# Reshaping a Nanobody Surface Against a Bacterial HEPN-Domain Protein

Target, a bacterial RiboL-PSP-HEPN domain-containing protein: MEQFDFFGQQLFEEAKYYLENAKLESENAAKAEAFMHASLLLGMSALEAYVNSISEELCKSFNLSIYERSLLSEKQIKINNGSLDLSSSLKMIRLIDRIEFIYCKYSHKAITNEDEWDRSIKQTIDLRNNLVHPKTKIQISYTQVETALNSILNTVNKLFNAVYKQNVPIFNYGLQSIYLE

Starting binder, a nanobody (VHH): QVQLVESGGGSVQAGGSLRLSCAASGYTSSIKIMGWFRQAPGKEREGVAALIPKYGSTYYADSVKGRFTVSLDNAKNTVYLQMNSLKPEDTALYYCAAAKRLPFRAYPPGEYDYWGQGTQVTVSA

Predicted structure:
Amino acid sequence: MEQFDFFGQQLFEEAKYYLENAKLESENAAKAEAFMHASLLLGMSALEAYVNSISEELCKSFNLSIYERSLLSEKQIKINNGSLDLSSSLKMIRLIDRIEFIYCKYSHKAITNEDEWDRSIKQTIDLRNNLVHPKTKIQISYTQVETALNSILNTVNKLFNAVYKQNVPIFNYGLQSIYLE
Amino acid sequence: QVQLVESGGGSVQAGGSLRLSCAASGYTSSIKIMGWFRQAPGKEREGVAALIPKYGSTYYADSVKGRFTVSLDNAKNTVYLQMNSLKPEDTALYYCAAAKRLPFRAYPPGEYDYWGQGTQVTVSA
């Protein structure tokens, strides 16, 4: 990564900090719930920021087809004077599809039912979706958000190992934020 | 109210080594990241290395990976930049910087809150 880009890490540190604040808030359940909602949404934003950062770096490679570049950059393919090219128009691609594509292509492995990390991140995405598009009245617990943040961290680490052959720098620090003293 | 003071700059032949120091004082518990920047004449200030004190994690520009090492002495609140295998293109004014939050990608110097005055490194052929 170039120029000390910490955007994904910054968002994830904030997600961890809000979860810490939710744990410390024992008197006001509504306030604790607000912290948990912020934590989950920031955690999901961090995941997307990491995926975008990895995708951007991979698009600099000569080894990608136009279809792979379109998927990673979220840009439509157009025909320009008889040649295939990327347009400036955006194309919505599901986050999970981008994650699974990066993992499989760069790890050279298929995803199987042994890959608990893939099942866990799908559950985390579902939890976020239920928060913003509720079908029923649900309460989000501290444990659910804690599990979601761990799933996000593990997923980012899977992508880092597939692409960079090393752990994401924050992997071993778990859910303790840079801000809590 | 953080003060940063660099030292250790100087002149060296290509292939040589130097060690820069950055002593932090004041409200140092507010610092979440410390970094080294450099600026050659007529060029933009660029990031060289960074360290997150709480984690001890380190980050390097591609141009210095494998040659430079950043480290922290927590007891002295001092960050070091060990520069090995120096090249003439490493010649620059080197700055220590610190921030209260992690910087964004787009304009790294503008996101740092505290700066030292700089120390000159000159590498002759």
């Amino acid at each position: 990564m170039e120029q000390f880009d910490f955007f994904g890490q910054q968002l994830f540190e904030e997600a961890k900090y809000y979860l810490e604040n939710a744990k410390l808030e024992s008197e006001n359940a509504a306030k604790a719930e607000a912290f948990m909602h912020a934590s989950l949404l920031l955690g999901m934003s961090a995941l997307e920021a990491y995926v975008n950062s990895i995708s951007e770096e991979l698009c600099k490679s000569f080894n990608l087809s136009i279809y792979e570049r379109s998927l990673l950059s979220e840009k439509q393919i157009k025909i320009n004077n008889g040649s295939l090219d990327l347009s400036s128009s955006l194309k919505m691609i599901r986050l999970i599809d981008r994650i699974e594509f990066i993992y499989c292509k760069y790890s050279h492995k298929a995803i199987t039912n042994e890959d608990e990390w893939d099942r866990s991140i799908k559950q985390t995405i579902d939890l976020r979706n239920n928060l913003v598009h509720p079908k029923t009245k649900i309460q989000i617990s501290y444990t659910q958000v804690e599990t979601a943040l761990n799933s996000i961290l593990n997923t980012v680490n899977k992508l880092f190992n597939a692409v960079y052959k090393q752990n994401v720098p924050i992997f071993n620090y778990g859910l303790q934020s840079i801000y809590l003293e | 109210q953080v003060q940063l003071v660099e030292s250790g700059g100087g002149s060296v032949q290509a292939g040589g080594s130097l060690r820069l120091s950055c002593a932090a004082s004041g409200y140092t518990s507010s610092i979440k990241i410390m970094g080294w920047f450099r600026q050659a004449p007529g060029k933009e200030r660029e990031g060289v290395a960074a360290l997150i004190p709480k984690y001890g994690s380190t980050y390097y520009a591609d141009s210095v990976k494998g040659r430079f090492t950043v480290s922290l002495d927590n007891a002295k609140n001092t960050v070091y930049l060990q520069m090995n295998s120096l090249k003439p293109e490493d010649t620059a004014l080197y700055y220590c910087a610190a921030a209260k939050r992690l910087p964004f990608r787009a304009y790294p110097p503008g996101e740092y809150d505290y700066w030292g005055q700089g120390t000159q490194v000159t590498v002759s052929a």

Residues are numbered sequentially along each chain as shown, not by an antibody numbering scheme. Every structure and every outcome described here is computed, not measured, so whether any of these designs really binds is unknown.

The site on the target combines a helical stretch, including F6, F7, Q9, Q10, E13, E14 and K16, with two loop segments: E2 to D5 near the start of the chain, and Q176 to E181 at its end. It offers exposed aromatic rings (F4, F6, F7), an apolar patch around I178 and Y179, and several acidic side chains. In the starting model the binder meets it with all three CDRs. From CDR1, K32 lies against I178 and Y179, and I33 against F6. In CDR2, Y55 hydrogen-bonds to E13 and K16, while A50 and Y59 touch F4. In CDR3, L102 nestles among F6, Q9, Q10 and I178, R101 forms a salt bridge with E14, and R105 forms salt bridges with D5 and E56.

1. The first variant combines two substitutions, I52→Q/R101→V. In the parent sequence, I52 in CDR2 makes only slight contact with target Q9 and I178, while R101 in CDR3 pairs with target E14. The double variant is predicted to weaken binding. The model settles on no dependable placement, so no new contacts can be read. Losing an apolar side chain and a positive charge facing an acid may both matter, but the pair does not separate them. The parent sequence stays.

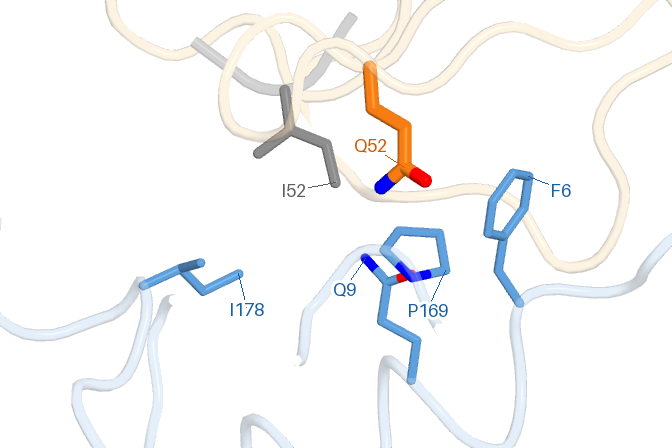
Close-up of I52→Q, with the old side chain in gray, the new one in orange and the target's F6, Q9, P169 and I178 in blue. These views use one predicted model apiece and draw its polar contacts as dashes; the text follows the consensus of the predictions, so the two can differ.

2. Next comes Y107→N, late in CDR3, where the tyrosine has no steady contact with the target. Predicted binding is essentially unchanged. The new asparagine does rest against target F4, but one small polar side chain beside a ring probably adds little by itself. The parent sequence is kept.

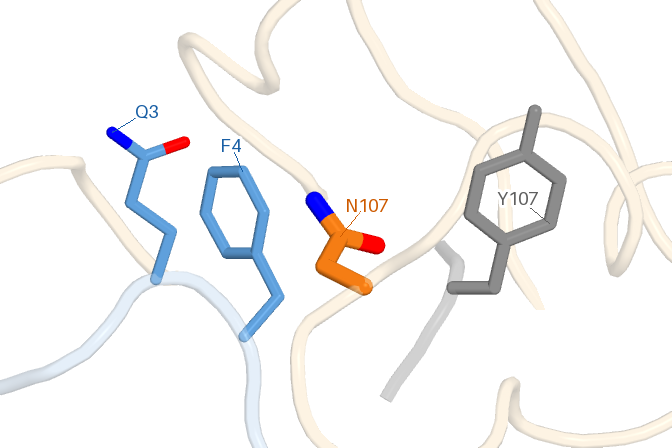
Close-up of Y107→N beside target residues Q3 and F4.

3. The substitution Y59→R falls in CDR2, where the tyrosine ring lies against target F4 and F6. The variant is predicted to destabilize the complex, and its modelled pose is too uncertain to supply contacts. A likely reason is the exchange of an aromatic ring for a charged chain next to two phenylalanines. Y59 remains in the parent sequence.

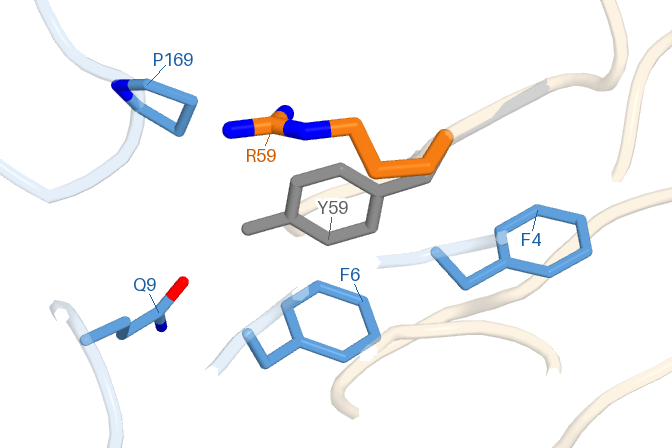
Close-up of Y59→R, with target residues F4, F6, Q9 and P169.

4. This variant joins A50→F in CDR2 to Y107→N. A50 touches target F4 with only a methyl group; Y107, as before, has no steady partner. Together the substitutions are predicted to strengthen binding. F50 and N107 both lie against F4, joined there by the binder's A61, and the backbones of D62 and F104 gain hydrogen bonds to Q3 and F7. In exchange, the R101 salt bridge with E14 and the contact of P103 with F6 disappear. Since Y107→N alone changed little, the gain appears to need F50, alone or in combination; a larger aromatic surface against F4 is a plausible reason. Both substitutions are carried forward.

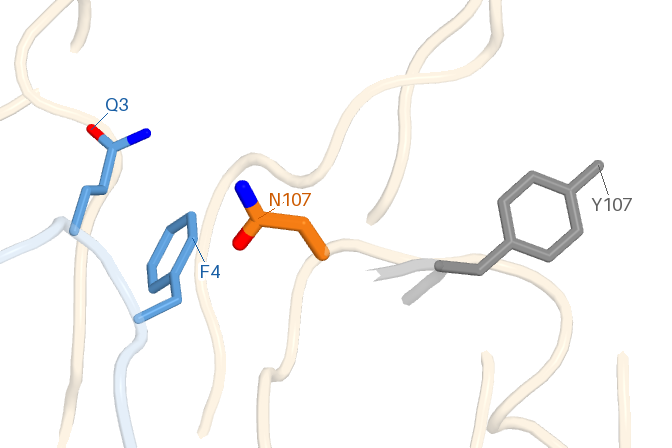
Close-up of Y107→N in the paired variant, with target residues Q3 and F4.

5. F104→K changes a CDR3 residue whose ring lies against target F7 and Q10 and whose backbone hydrogen-bonds with the backbones of F6 and F7. In this parent sequence, predicted binding is far weaker. No reliable pose emerges, so the fate of those contacts is unknown. Loss of the aromatic ring beside F7 may contribute. F104 is retained.

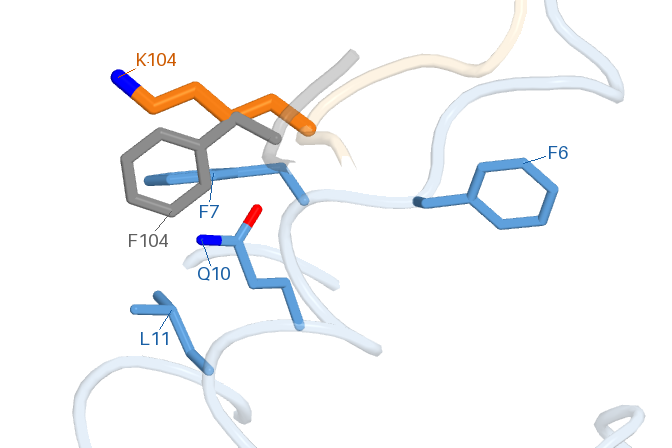
Close-up of F104→K, with target residues F6, F7, Q10 and L11.

6. P108→D lies near the end of CDR3, at a position with no steady target contact. The variant is predicted to stabilize the complex. D108 still touches nothing on the target; elsewhere, P103 regains F6, while K54 loses Q176, L102 loses I178 and the D62 backbone loses its hydrogen bond to Q3. This tally does not explain the improvement. An indirect effect within the binder is possible, but the contacts do not show one. D108 joins the parent sequence.

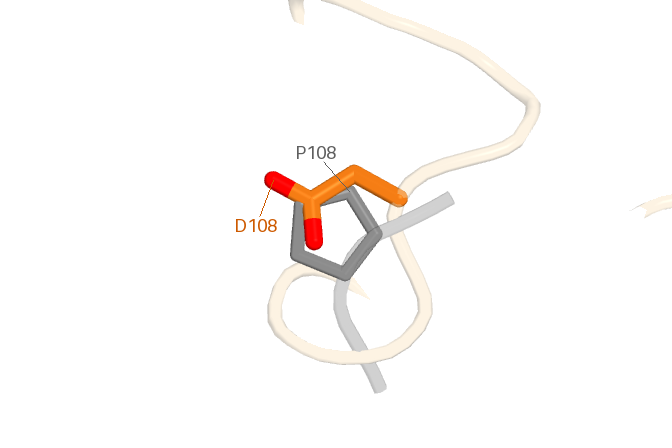
Close-up of P108→D, where no target residue is close enough to be drawn.

7. L102→W enlarges a CDR3 side chain that sits against target F6, Q9 and Q10, while its backbone hydrogen-bonds to Y179. The outcome is a severe predicted loss of binding, without a trustworthy pose. Tryptophan is also apolar, so size is the likelier problem: the space that holds leucine may not admit the larger ring system. L102 stays.

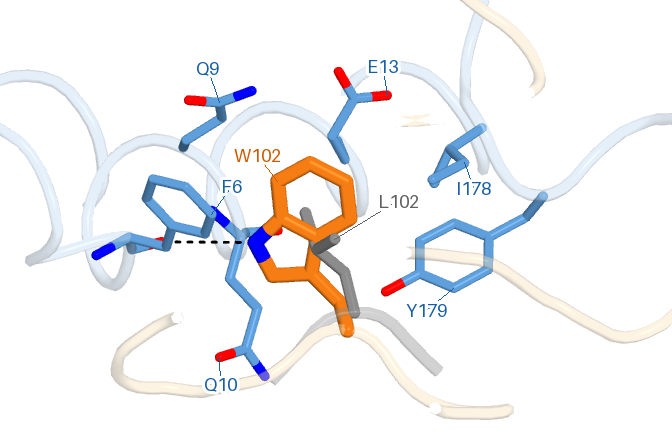
Close-up of L102→W, with target residues F6, Q9, Q10, E13, I178 and Y179.

8. F104→K is now made in a parent sequence that carries D108. F104 lies against target F7, Q10 and L11, with its backbone hydrogen-bonded to F6 and F7. Here the variant is predicted to strengthen binding. K104 keeps both backbone partners and the contact with F7 but gives up Q10 and L11. Elsewhere, K32 forms a salt bridge with E181, R101 regains its bridge with E14, and the L102 backbone gains a hydrogen bond to Q10. These added contacts fit the gain. The earlier failure of the same substitution shows that its effect depends on the background, and D108 is the only difference between the two parents, though the contacts do not reveal how it helps. K104 is carried forward.

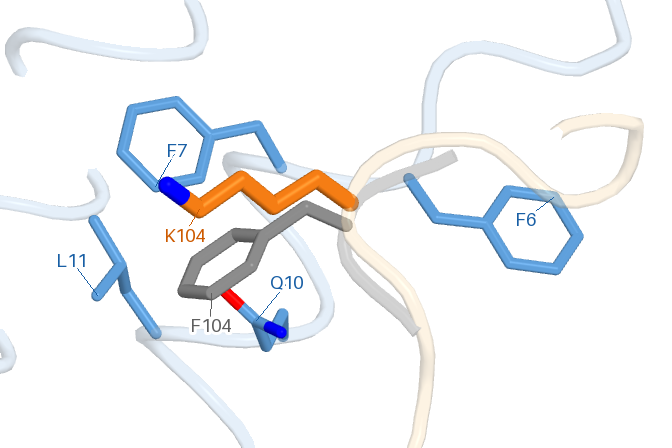
Close-up of F104→K in the D108 background, with target residues F6, F7, Q10 and L11.

9. P103→E replaces a compact CDR3 residue that lies against target F6. Predicted binding is far weaker, and the model gives no settled position for the new side chain. Putting a negative charge where an apolar residue met an aromatic ring is a reasonable explanation. P103 is kept.

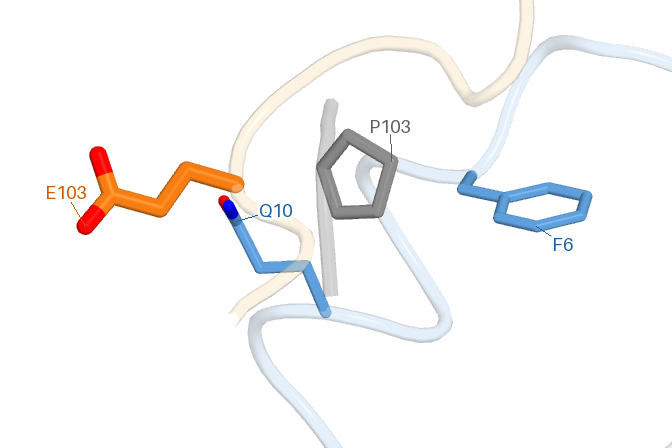
Close-up of P103→E, with target residues F6 and Q10.

10. Two neighboring CDR3 substitutions come together in R105→I/A106→P. R105 forms a salt bridge with target E2; A106 touches F4 and F6 and shares a backbone hydrogen bond with F4. The pair is predicted to destabilize the complex strongly. I105 finds no steady partner, and P106 keeps only F6. Contacts with F4 from F50, Y59 and A61 vanish as well. The broad loss around F4 fits the result, but the two substitutions cannot be judged separately. Neither is adopted.

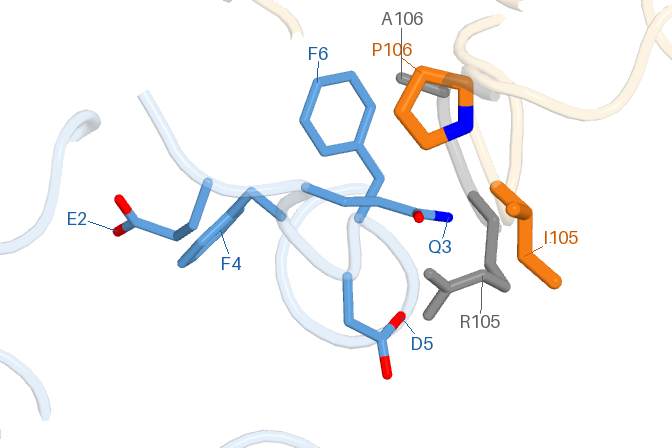
Close-up of R105→I/A106→P, with target residues E2, Q3, F4, D5 and F6.

11. Y27→Q is in CDR1, where the tyrosine only grazes target E181. Predicted binding stays about level. Q27 has no steady contact, while K54 picks up Q176. So little rested on the original side chain that its replacement plausibly costs little. The parent sequence keeps Y27.

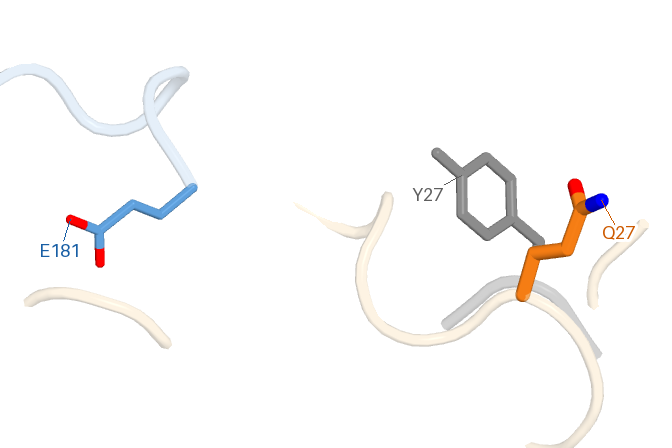
Close-up of Y27→Q near target residue E181.

12. R105→K tests the arginine that bridges to target E2, this time alone and with its positive charge preserved. The variant is predicted to bind about as well as its parent. K105 loses the modelled salt bridge and makes only slight contact with F4 and F6, which suggests that the bridge to E2 contributes little here. R105 remains.

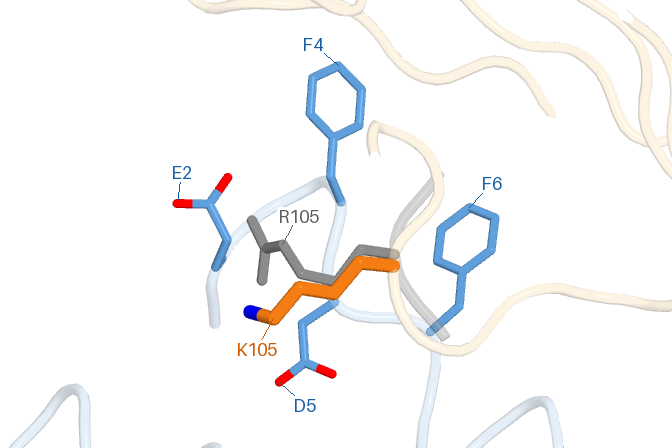
Close-up of R105→K, with target residues E2, F4, D5 and F6.

13. L102→Q returns to the leucine that now lies against target F6, Q9, Q10 and I178, with backbone hydrogen bonds to Q10 and Y179. Predicted binding is much weaker, even though Q102 retains every one of these contacts and Y59 gains one with P169. The contact list therefore does not account for the loss; a polar side chain held against apolar F6 and I178 is a likely cost. L102 stays in place.

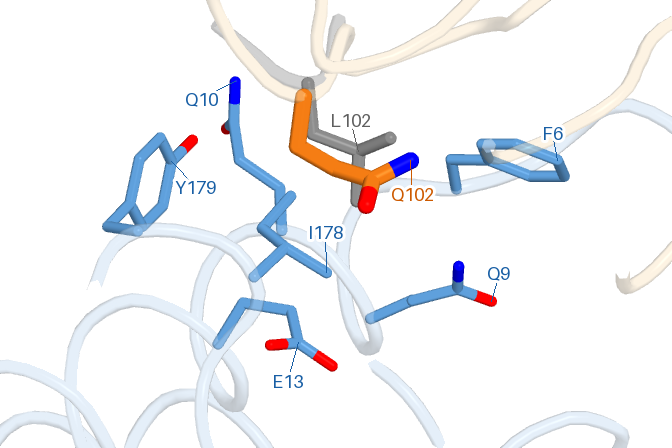
Close-up of L102→Q, with target residues F6, Q9, Q10, E13, I178 and Y179.

14. K104→R exchanges one basic side chain for another where the lysine touches target F7 and its backbone pairs with F6 and F7. The predicted change is negligible. R104 preserves all of these contacts, and Y27 gains a hydrogen bond to E181. Similar charge and reach probably make the two residues interchangeable here. K104 is kept.

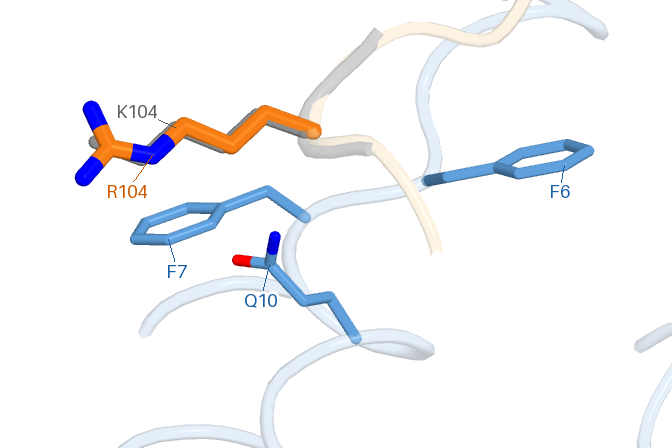
Close-up of K104→R, with target residues F6, F7 and Q10.

15. L102→H places an aromatic but polar ring at the position that touches target F6, Q9, Q10 and I178. The variant is predicted to weaken binding greatly. H102 gains a hydrogen bond to Q9 but loses I178 and the backbone hydrogen bond to Y179; the salt bridges K32–E181 and R101–E14 also disappear. One new polar contact apparently does not repay these losses. The parent sequence again stands.

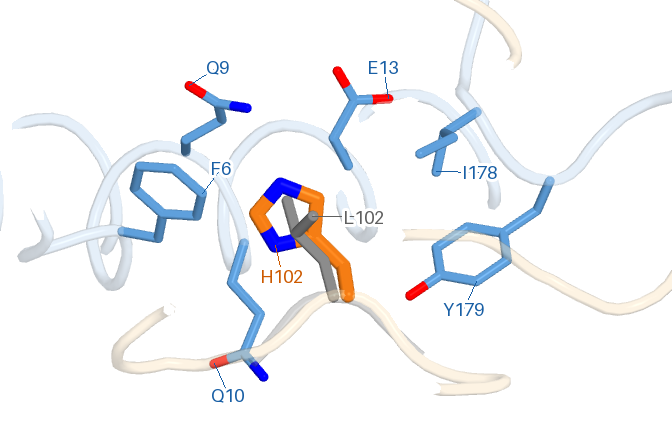
Close-up of L102→H, with target residues F6, Q9, Q10, E13, I178 and Y179.

The best design overall is therefore the parent sequence established by F104→K in the D108 background. It carries A50→F, F104→K, Y107→N and P108→D, and its predicted binding is far stronger than that of the starting nanobody.

Final binder: QVQLVESGGGSVQAGGSLRLSCAASGYTSSIKIMGWFRQAPGKEREGVAFLIPKYGSTYYADSVKGRFTVSLDNAKNTVYLQMNSLKPEDTALYYCAAAKRLPKRANDPGEYDYWGQGTQVTVSA

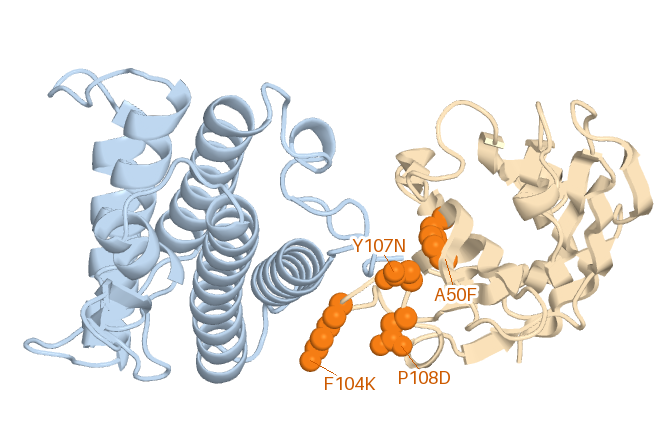
The whole final complex, with the target in pale blue, the binder in pale orange and the side chains that differ from the start as orange spheres.

What does this target want from a binder? The predictions favor an apolar, leucine-sized residue at 102, between F6 and I178: tryptophan, glutamine and histidine all fare far worse. They favor compact, uncharged P103 against F6, and an aromatic ring at 59 facing F4 and F6. Phenylalanine at 50 appears to help cover F4, although it was tried only alongside N107.

At 104, a basic side chain is favored once D108 is present, with lysine and arginine nearly equivalent; without D108, lysine fails. D108 itself helps without touching the target, so a residue outside the contact list can still matter. Position 105 tolerates lysine in place of arginine, and position 27 tolerates glutamine. The R105→I/A106→P pair is best avoided, though which half does the harm is unresolved, as it is for I52→Q/R101→V.

K32, K54 and Y55 supply much of the modelled polar network, with K32 meeting E181 and Y55 meeting E13 and K16. They were never varied, so their importance is inferred from contacts alone. Overall, the predictions favor apolar and aromatic surface against F4, F6 and I178, with positive charge near the acidic residues at the edges, and they warn against placing polar or oversized side chains at the central leucine.